A phenylalanine on a loop of the target, a sigma-70 family RNA polymerase sigma factor from Bacillota, lay where both helices of a 92-residue minibinder could reach it. All structures and outcomes here were computed, not measured, with each swap judged by how a model rated the predicted interface.

Target sequence: MDTVKRIAKRMSPKENRKSYKEECSVFLSHRKKESLWERISIWKEDVICIYQRLRYGYCYRDIWSIDQWFLTVVPNMIHDLRVNSHGYPSFFEGPEEENIRKWDRILGRMEFLFREANEDTCRKKNLYEEEHDLAQEEFTTKYGMFGEKLKTEEEIAREEREHTHRLYMMSDVPEYVEISGKWLAAEGELREYRDQCLKQGMELMTKYFRNLWD

Starting binder: GVLDDEELEAHITPDSDIVLVSPNGELLEPYRGSYKLIKKLKELAGEIERIRIYRDPDNPDDVVFEIESDRGRTLDINKAARFEELLLATRR

Predicted complex (target, then binder):
């Protein structure tokens, strides 16, 4: 009762929200384009973004994922600082050559941690990725991508009558449940690893933030 | 995750991305490259206006895709882990 009431309340009122198609079209520059005119529109938006990055150092698209912008741009800047560095923080008390190597290791560690925190550059991979890809291809061939061939004619008729349709995945089939479970668990472990890398990278960056100059 | 105890709306862009919207109207990060999932949903429900995503109140381990279309069809996706499985397996 309470759940149904809550759902009904959340489904209204539509007149108080903007059309989502209009909102989505404003936000997405990577939209698939079917015509020449749409491609020209994407080109104009790309030019605007390039101008904004030249003028302000960032563009309207960068604020969609400030975290992804940081993890993409900052590790590259740390790398360039590292390879062009001419010194080290003045509070290092060892011999000069040892302090230079120490600073190089600190900057290298910071770069590594932020690159590992970024899913696109993380070197640590899911150990089950290849096995999972093969299993997914087999499942799709046998049953359809969403397990359509697992349904009986009776189940299909019931779903059409009741307007409720179930999608099936590898985890619904005993043959694939183990590999699906291992792959999903490994994805979760990678997420935790990346979160820990981010935390450690931020701690290191905080400690040396005022030293990040050449 | 994504569906801790919140209900989300999902909208399909012309580029076949899924964009999530909170009950307060805040836009969340889009799920890029969901073409195969969106194509399947359109085959089942027709022209889709909105997708509401929430936990099944009678079975909290299940996630429901409630689809608003010209035909009023509804999809039921079983578990919160299966929601992540669908999204991760259908990304580019």
């Amino acid at each position: 009762m309470d759940t149904v009431k809550r759902i009904a309340k959340r489904m209204s009122p539509k007149e108080n929200r903007k059309s989502y198609k209009e909102e989505c079209s404003v936000f997405l520059s990577h939209r698939k384009k079917e015509s020449l005119w749409e491609r020209i529109s994407i080109w104009k938006e790309d030019v605007i973004c390039i101008y904004q990055r030249l003028r302000y150092g960032y563009c309207y698209r960068d604020i969609w994922s400030i975290d992804q912008w940081f993890l993409t741009v900052v590790p590259n800047m740390i790398h360039d600082l590292r390879v062009n560095s001419h010194g080290y923080p003045s509070f290092f008390e060892g011999p000069e050559e040892e302090n230079i190597r120490k600073w190089d290791r600190i900057l290298g560690r910071m770069e590594f941690l932020f690159r590992e925190a970024n899913e696109d550059t993380c070197r640590k991979k899911n150990l089950y990725e290849e096995e999972h890809d093969l299993a997914q291809e087999e499942f799709t061939t046998k049953y359809g991508m969403f397990g359509e061939k697992l349904k009986t004619e009776e189940e299909i008729a019931r779903e059409e009558r009741e307007h409720t349709h179930r999608l099936y995945m590898m985890s619904d089939v005993p043959e694939y449940v183990e590999i699906s479970g291992k792959w999903l668990a490994a994805e979760g472990e990678l997420r935790e690893y990346r979160d820990q890398c981010l935390k450690q990278g931020m701690e290191l960056m905080t400690k040396y933030f005022r030293n990040l100059w050449d | 995750g994504v569906l801790d105890d919140e209900e989300l709306e999902a909208h399909i862009t012309p580029d076949s991305d899924i964009v999530l919207v909170s009950p307060n109207g805040e836009l969340l990060e889009p799920y890029r490259g969901s073409y195969k999932l969106i194509k399947k949903l359109k085959e089942l429900a027709g022209e889709i206006e909105r997708i509401r995503i929430y936990r099944d109140p009678d079975n909290p381990d299940d996630v429901v895709f409630e689809i608003e279309s010209d035909r009023g069809r509804t999809l039921d996706i079983n578990k919160a882990a299966r929601f992540e499985e669908l999204l991760l397996a259908t990304r580019r």

That phenylalanine, F146, touched binder K40 in the first helix and L86 and T90 in the second. The second helix also met target M169, S171, D172, W183 and R191. Each candidate was made from, and compared with, the best design so far, called the reference.

The first candidate swapped P to K at position 30, in the binder's third strand, where the proline had no steady contact with the target. The modelled interface improved, and the swap was carried forward. In a shifted pose, K30 hydrogen-bonded to target S65 and formed a salt bridge with D67, while binder P14 reached target W64 and binder R32 reached target Q68 and D120. A long, positive side chain probably suited this polar, acidic patch.

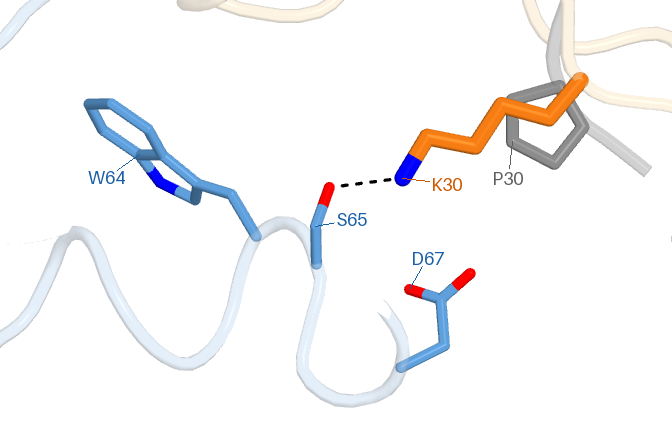
P to K at position 30 near target W64, S65 and D67, with the old binder laid onto the new pose (old side chain gray, new orange, target residues blue). Dashes in these pictures mark polar contacts in a single prediction; the text goes by what most predictions agree on, which may be fewer bonds.

The next candidate combined Y to T at position 35, R to Q at position 82 and L to Y at position 86. Binder Y35 had rested on target H30, R82 had engaged target S171 and D172, and L86 had lain against target F146 and M169. Predicted affinity decreased sharply. The model could not place the binder reliably. A lost charge pair or crowding near F146 may have contributed, but the effects could not be separated.

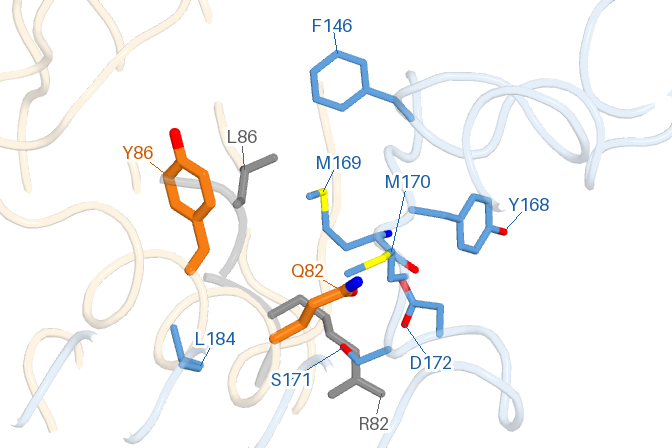
R to Q at position 82 and L to Y at position 86, laid onto the earlier pose near target F146, M169, S171 and D172.

Swapping E to M at position 84 replaced a second-helix glutamate that touched target L184 and paired with R191. This was predicted to be very harmful. The methionine found no steady partner, the pose moved, and contacts with target F146, R166 and D172 were lost elsewhere. The damage may have reflected that wider rearrangement as much as the missing salt bridge.

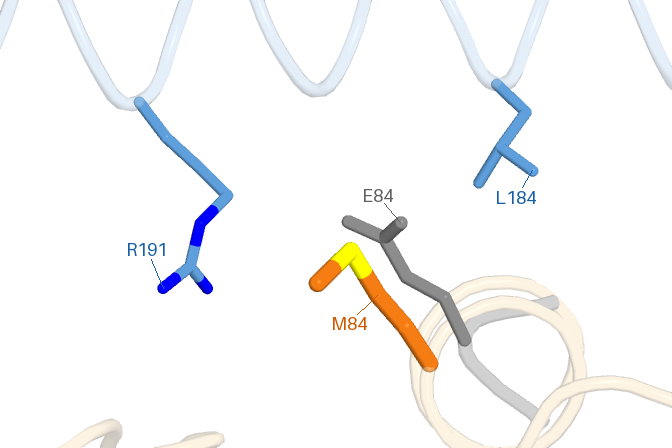
E to M at position 84, with target L184 and R191.

Another candidate carried R to N at position 32, E to Q at position 85 and L to Y at position 88. The binder's loop residue R32 had paired with target E119 and D120, E85 had hydrogen-bonded to target M170, S171 and S180, and L88 had covered target W183 and L184. By the model, it was far less likely to bind. No dependable pose emerged, so the loss of charge at positions 32 and 85 remained only a possible cause.

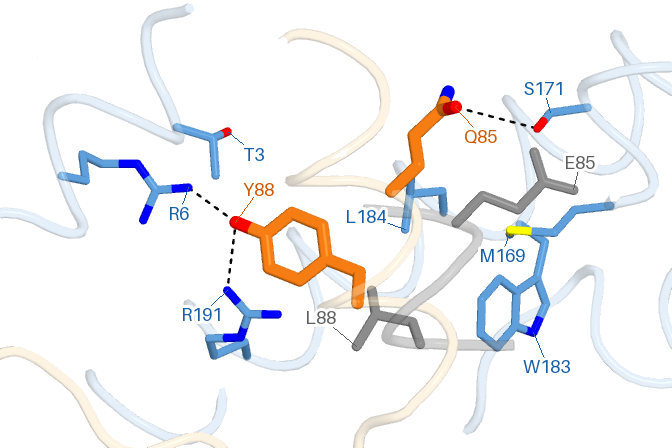
E to Q at position 85 and L to Y at position 88, with target M169, S171, W183 and L184.

Y to Q at position 31 came with I to Q at position 77 and R to H at position 82. Binder Y31 had only grazed target R191, whereas I77, in the sixth strand, had touched target T164 and paired backbone to backbone with H165. Binder R82 had held target S171 and D172. The modelled interface deteriorated severely, leaving the binder's placement uncertain. Histidine, shorter than arginine and mostly neutral, was plausibly a poor partner for D172, though the other swaps could also have been responsible.

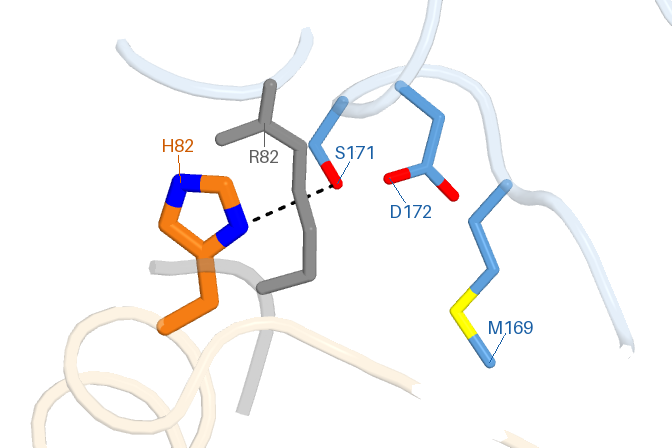
R to H at position 82, with target M169, S171 and D172.

In the sixth strand, D to I at position 76 replaced an aspartate that only brushed target H165 and L167. Predicted affinity increased, and this candidate became the reference. I76 settled against L167, suggesting that a nonpolar, strand-favoring side chain fitted better beside the leucine. Binder R82 also reached target M169 and binder R92 paired with target D120, although binder E84 lost its salt bridge to target R191.

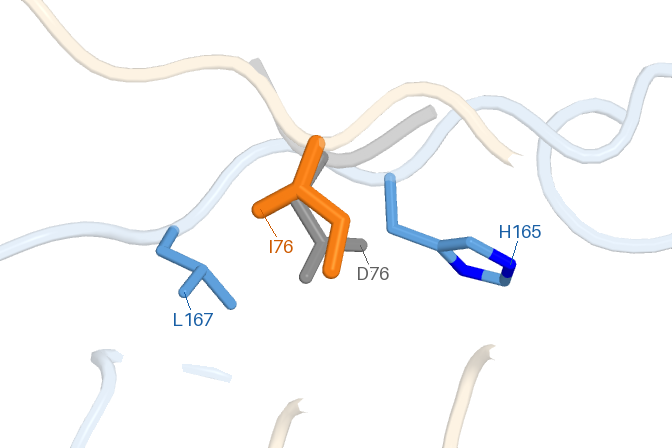
D to I at position 76, with target H165 and L167.

A to S at position 89 altered a second-helix residue lying against target W183. The swap was predicted to be harmless but no real gain, and it was not kept. Serine held the same contact, probably because it is nearly as small as alanine. Elsewhere, binder R32 gained a salt bridge to target E119.

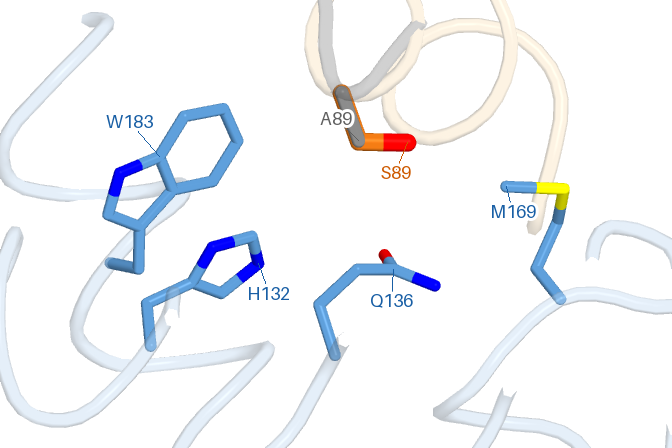
A to S at position 89, with target H132, Q136, M169 and W183.

The following candidate joined K to V at position 40, L to Y at position 44 and L to E at position 88. Binder K40 had touched target F146 and L167 and paired with E148, L44 had met target H165, and L88 had met target W183 and L184. Together the swaps were expected to help, and all three entered the reference. The new side chains kept the packing partners of the old, and E88 added a salt bridge to target R191 despite the like charge of E187 nearby. That pairing may have offset the one lost at position 40, but no swap could be credited alone.

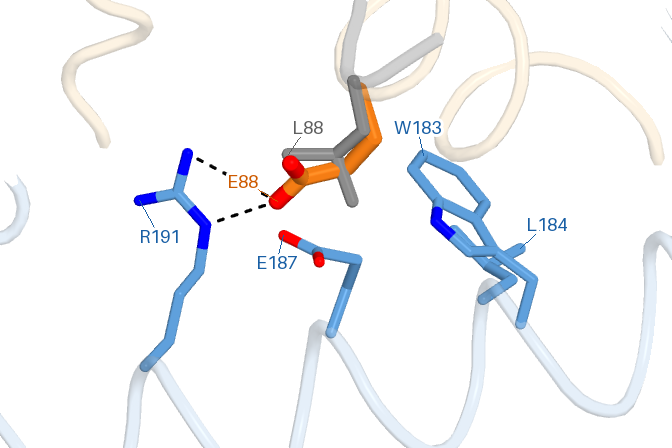
L to E at position 88, with target W183, L184, E187 and R191.

K to M at position 36, I to Q at position 77 and E to K at position 85 were then tried together. Binder K36 had made glancing contact with target M145 and F146, I77 had run along the target strand from T164 to L167, and E85 had hydrogen-bonded to target S171 and S180. Predicted affinity fell steeply, and the model settled on no clear pose. A lysine side chain cannot accept hydrogen bonds as glutamate does, which offered one explanation, and disturbed strand packing offered another.

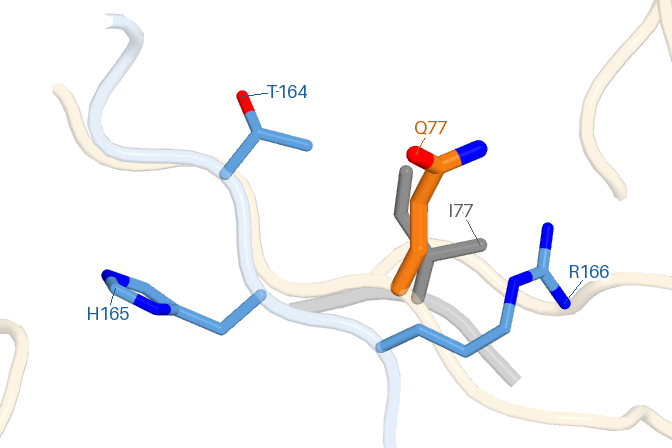
I to Q at position 77, laid onto the earlier pose near target T164, H165 and R166.

A to L at position 89 enlarged the binder residue facing target W183. The modelled interface deteriorated. The pose shifted, and leucine lay against target Q136, M145 and M169 instead. Since serine had been tolerated, the space beside the tryptophan probably favored a small side chain.

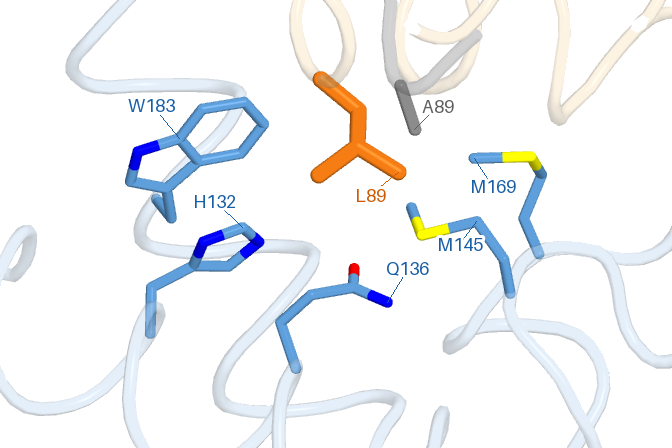
A to L at position 89, with target Q136, M145, M169 and W183.

One residue along, T to L at position 90 replaced a threonine resting on target F146. The model rated this candidate much less likely to bind. Leucine still touched F146, but the binder moved: its L86 left F146, its V40 left target L167, and its E85 lost a hydrogen bond to the target S171 backbone. The extra bulk seemed to displace neighboring contacts.

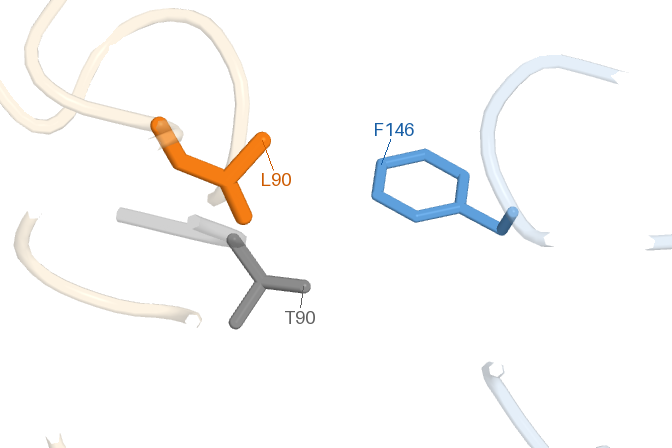
T to L at position 90, with target F146.

A further candidate made the swaps K to R at position 30, R to Q at position 32 and D to N at position 62. All three old residues had formed salt bridges: K30 with target D67, R32 with target E119 and D120, and D62 with target R166. The combination was expected to hurt badly. The new residues hydrogen-bonded to target S65, Q68 and R166, respectively, but those salt bridges were gone. Hydrogen bonds alone apparently did not make up for the charge pairs as a group.

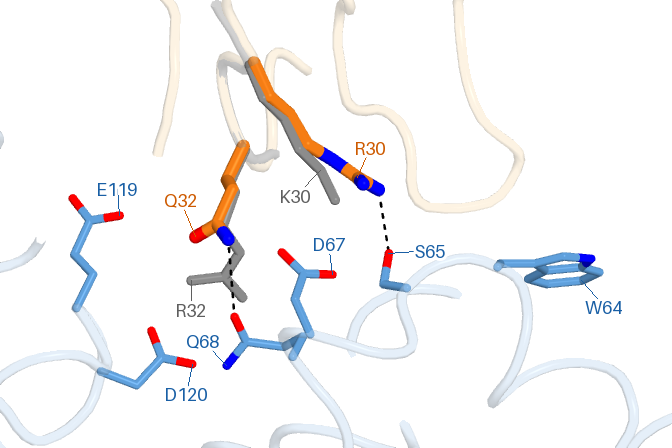
K to R at position 30 and R to Q at position 32, with target S65, D67, Q68, E119 and D120.

Y to H at position 44 changed the first-helix ring that leaned on target H165. Predicted affinity was essentially unchanged, so the reference kept tyrosine. In a shifted pose, histidine still touched H165 and also hydrogen-bonded to it. Either ring seemed adequate, and the added bond brought no evident benefit.

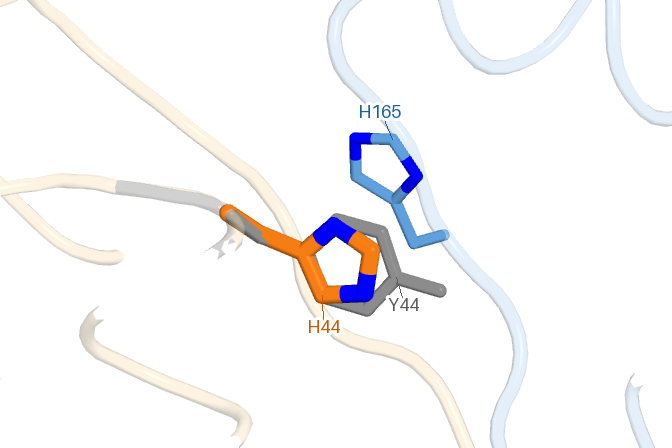
Y to H at position 44 beside target H165, with the old binder laid onto the new pose.

The sixth strand received L to H at position 75, I to G at position 77 and K to Q at position 79. The backbones of binder L75 and I77 had paired with the target at H163, H165 and L167, and binder K79 had formed a salt bridge with target D172. The set was predicted to be highly harmful, and no trustworthy pose remained. Flexible glycine may have loosened the strand pairing, although it was not tested alone.

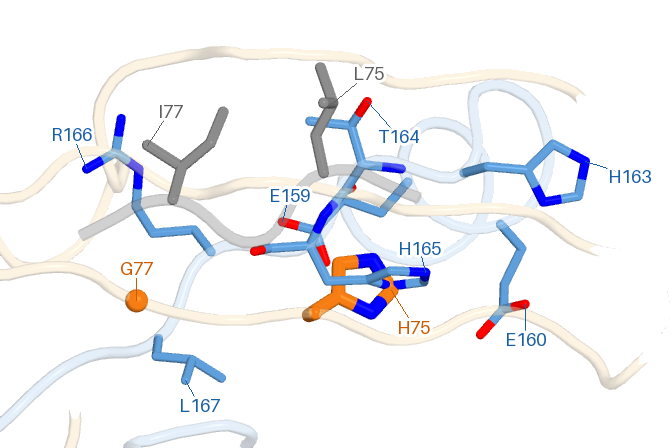
L to H at position 75 and I to G at position 77, laid onto the earlier pose along target H163 to L167.

R to D at position 32 was combined with Y to L at position 44 and R to L at position 91. Binder R32 had engaged target Q68, E119 and D120, Y44 had touched target H165, and R91 had paired with target E119. The modelled interface deteriorated greatly. In the altered pose, L44 still met H165, but binder D32 and L91 had no steady partners and T90 left target F146. Removing positive charge, and adding negative charge, beside an acidic patch was the likeliest cause.

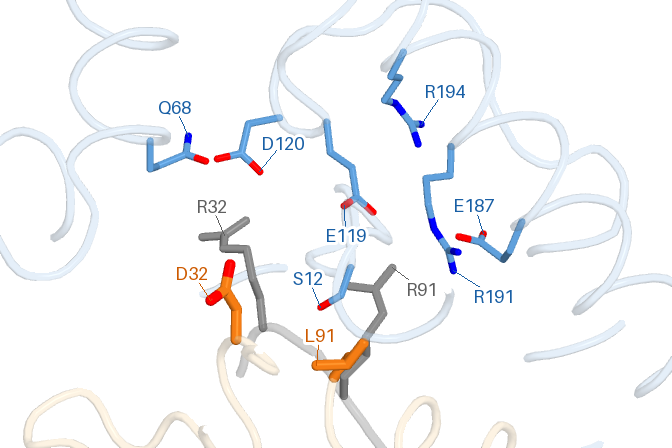
R to L at position 91 and R to D at position 32, with target Q68, E119, D120 and R191.

The best design overall carried P to K at position 30, K to V at position 40, L to Y at position 44, D to I at position 76 and L to E at position 88. Its interface was predicted with confidence, and by the model it was far more likely to bind than the start.

Final binder: GVLDDEELEAHITPDSDIVLVSPNGELLEKYRGSYKLIKVLKEYAGEIERIRIYRDPDNPDDVVFEIESDRGRTLIINKAARFEELLEATRR

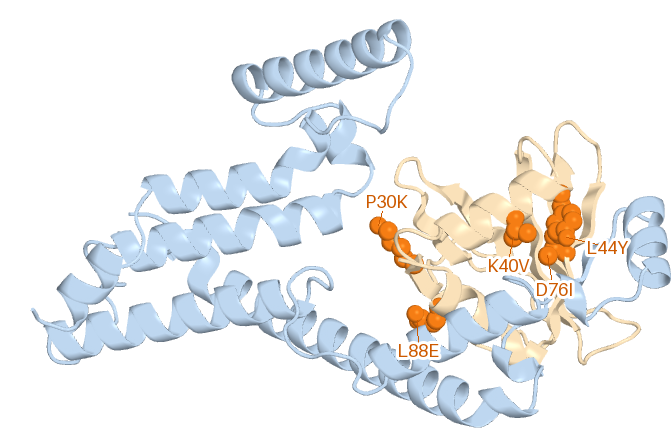
The whole final complex, with the target pale blue, the binder pale orange and side chains that differ from the start as orange spheres.

The predictions favored a binder strand with nonpolar residues at positions 75 to 77, paired along target H163 to L167. Around target F146 they favored modest side chains, as in binder V40, L86 and T90, with a small residue at position 89 against target W183 and either tyrosine or histidine at position 44. Complementary charges surrounded this core: positive at binder positions 30, 32 and 91 for target D67, E119 and D120, positive at 79 and 82 for target D172, and negative at 62 and 88 for target R166 and R191. Glutamate was preferred at binder position 84, and at 85 facing target S171 and S180. Many of these preferences rested on combined swaps and were correspondingly less certain. The predictions disfavored added bulk at positions 89 and 90, methionine at 84, and combinations that stripped away charge pairs or put glutamine or glycine at position 77.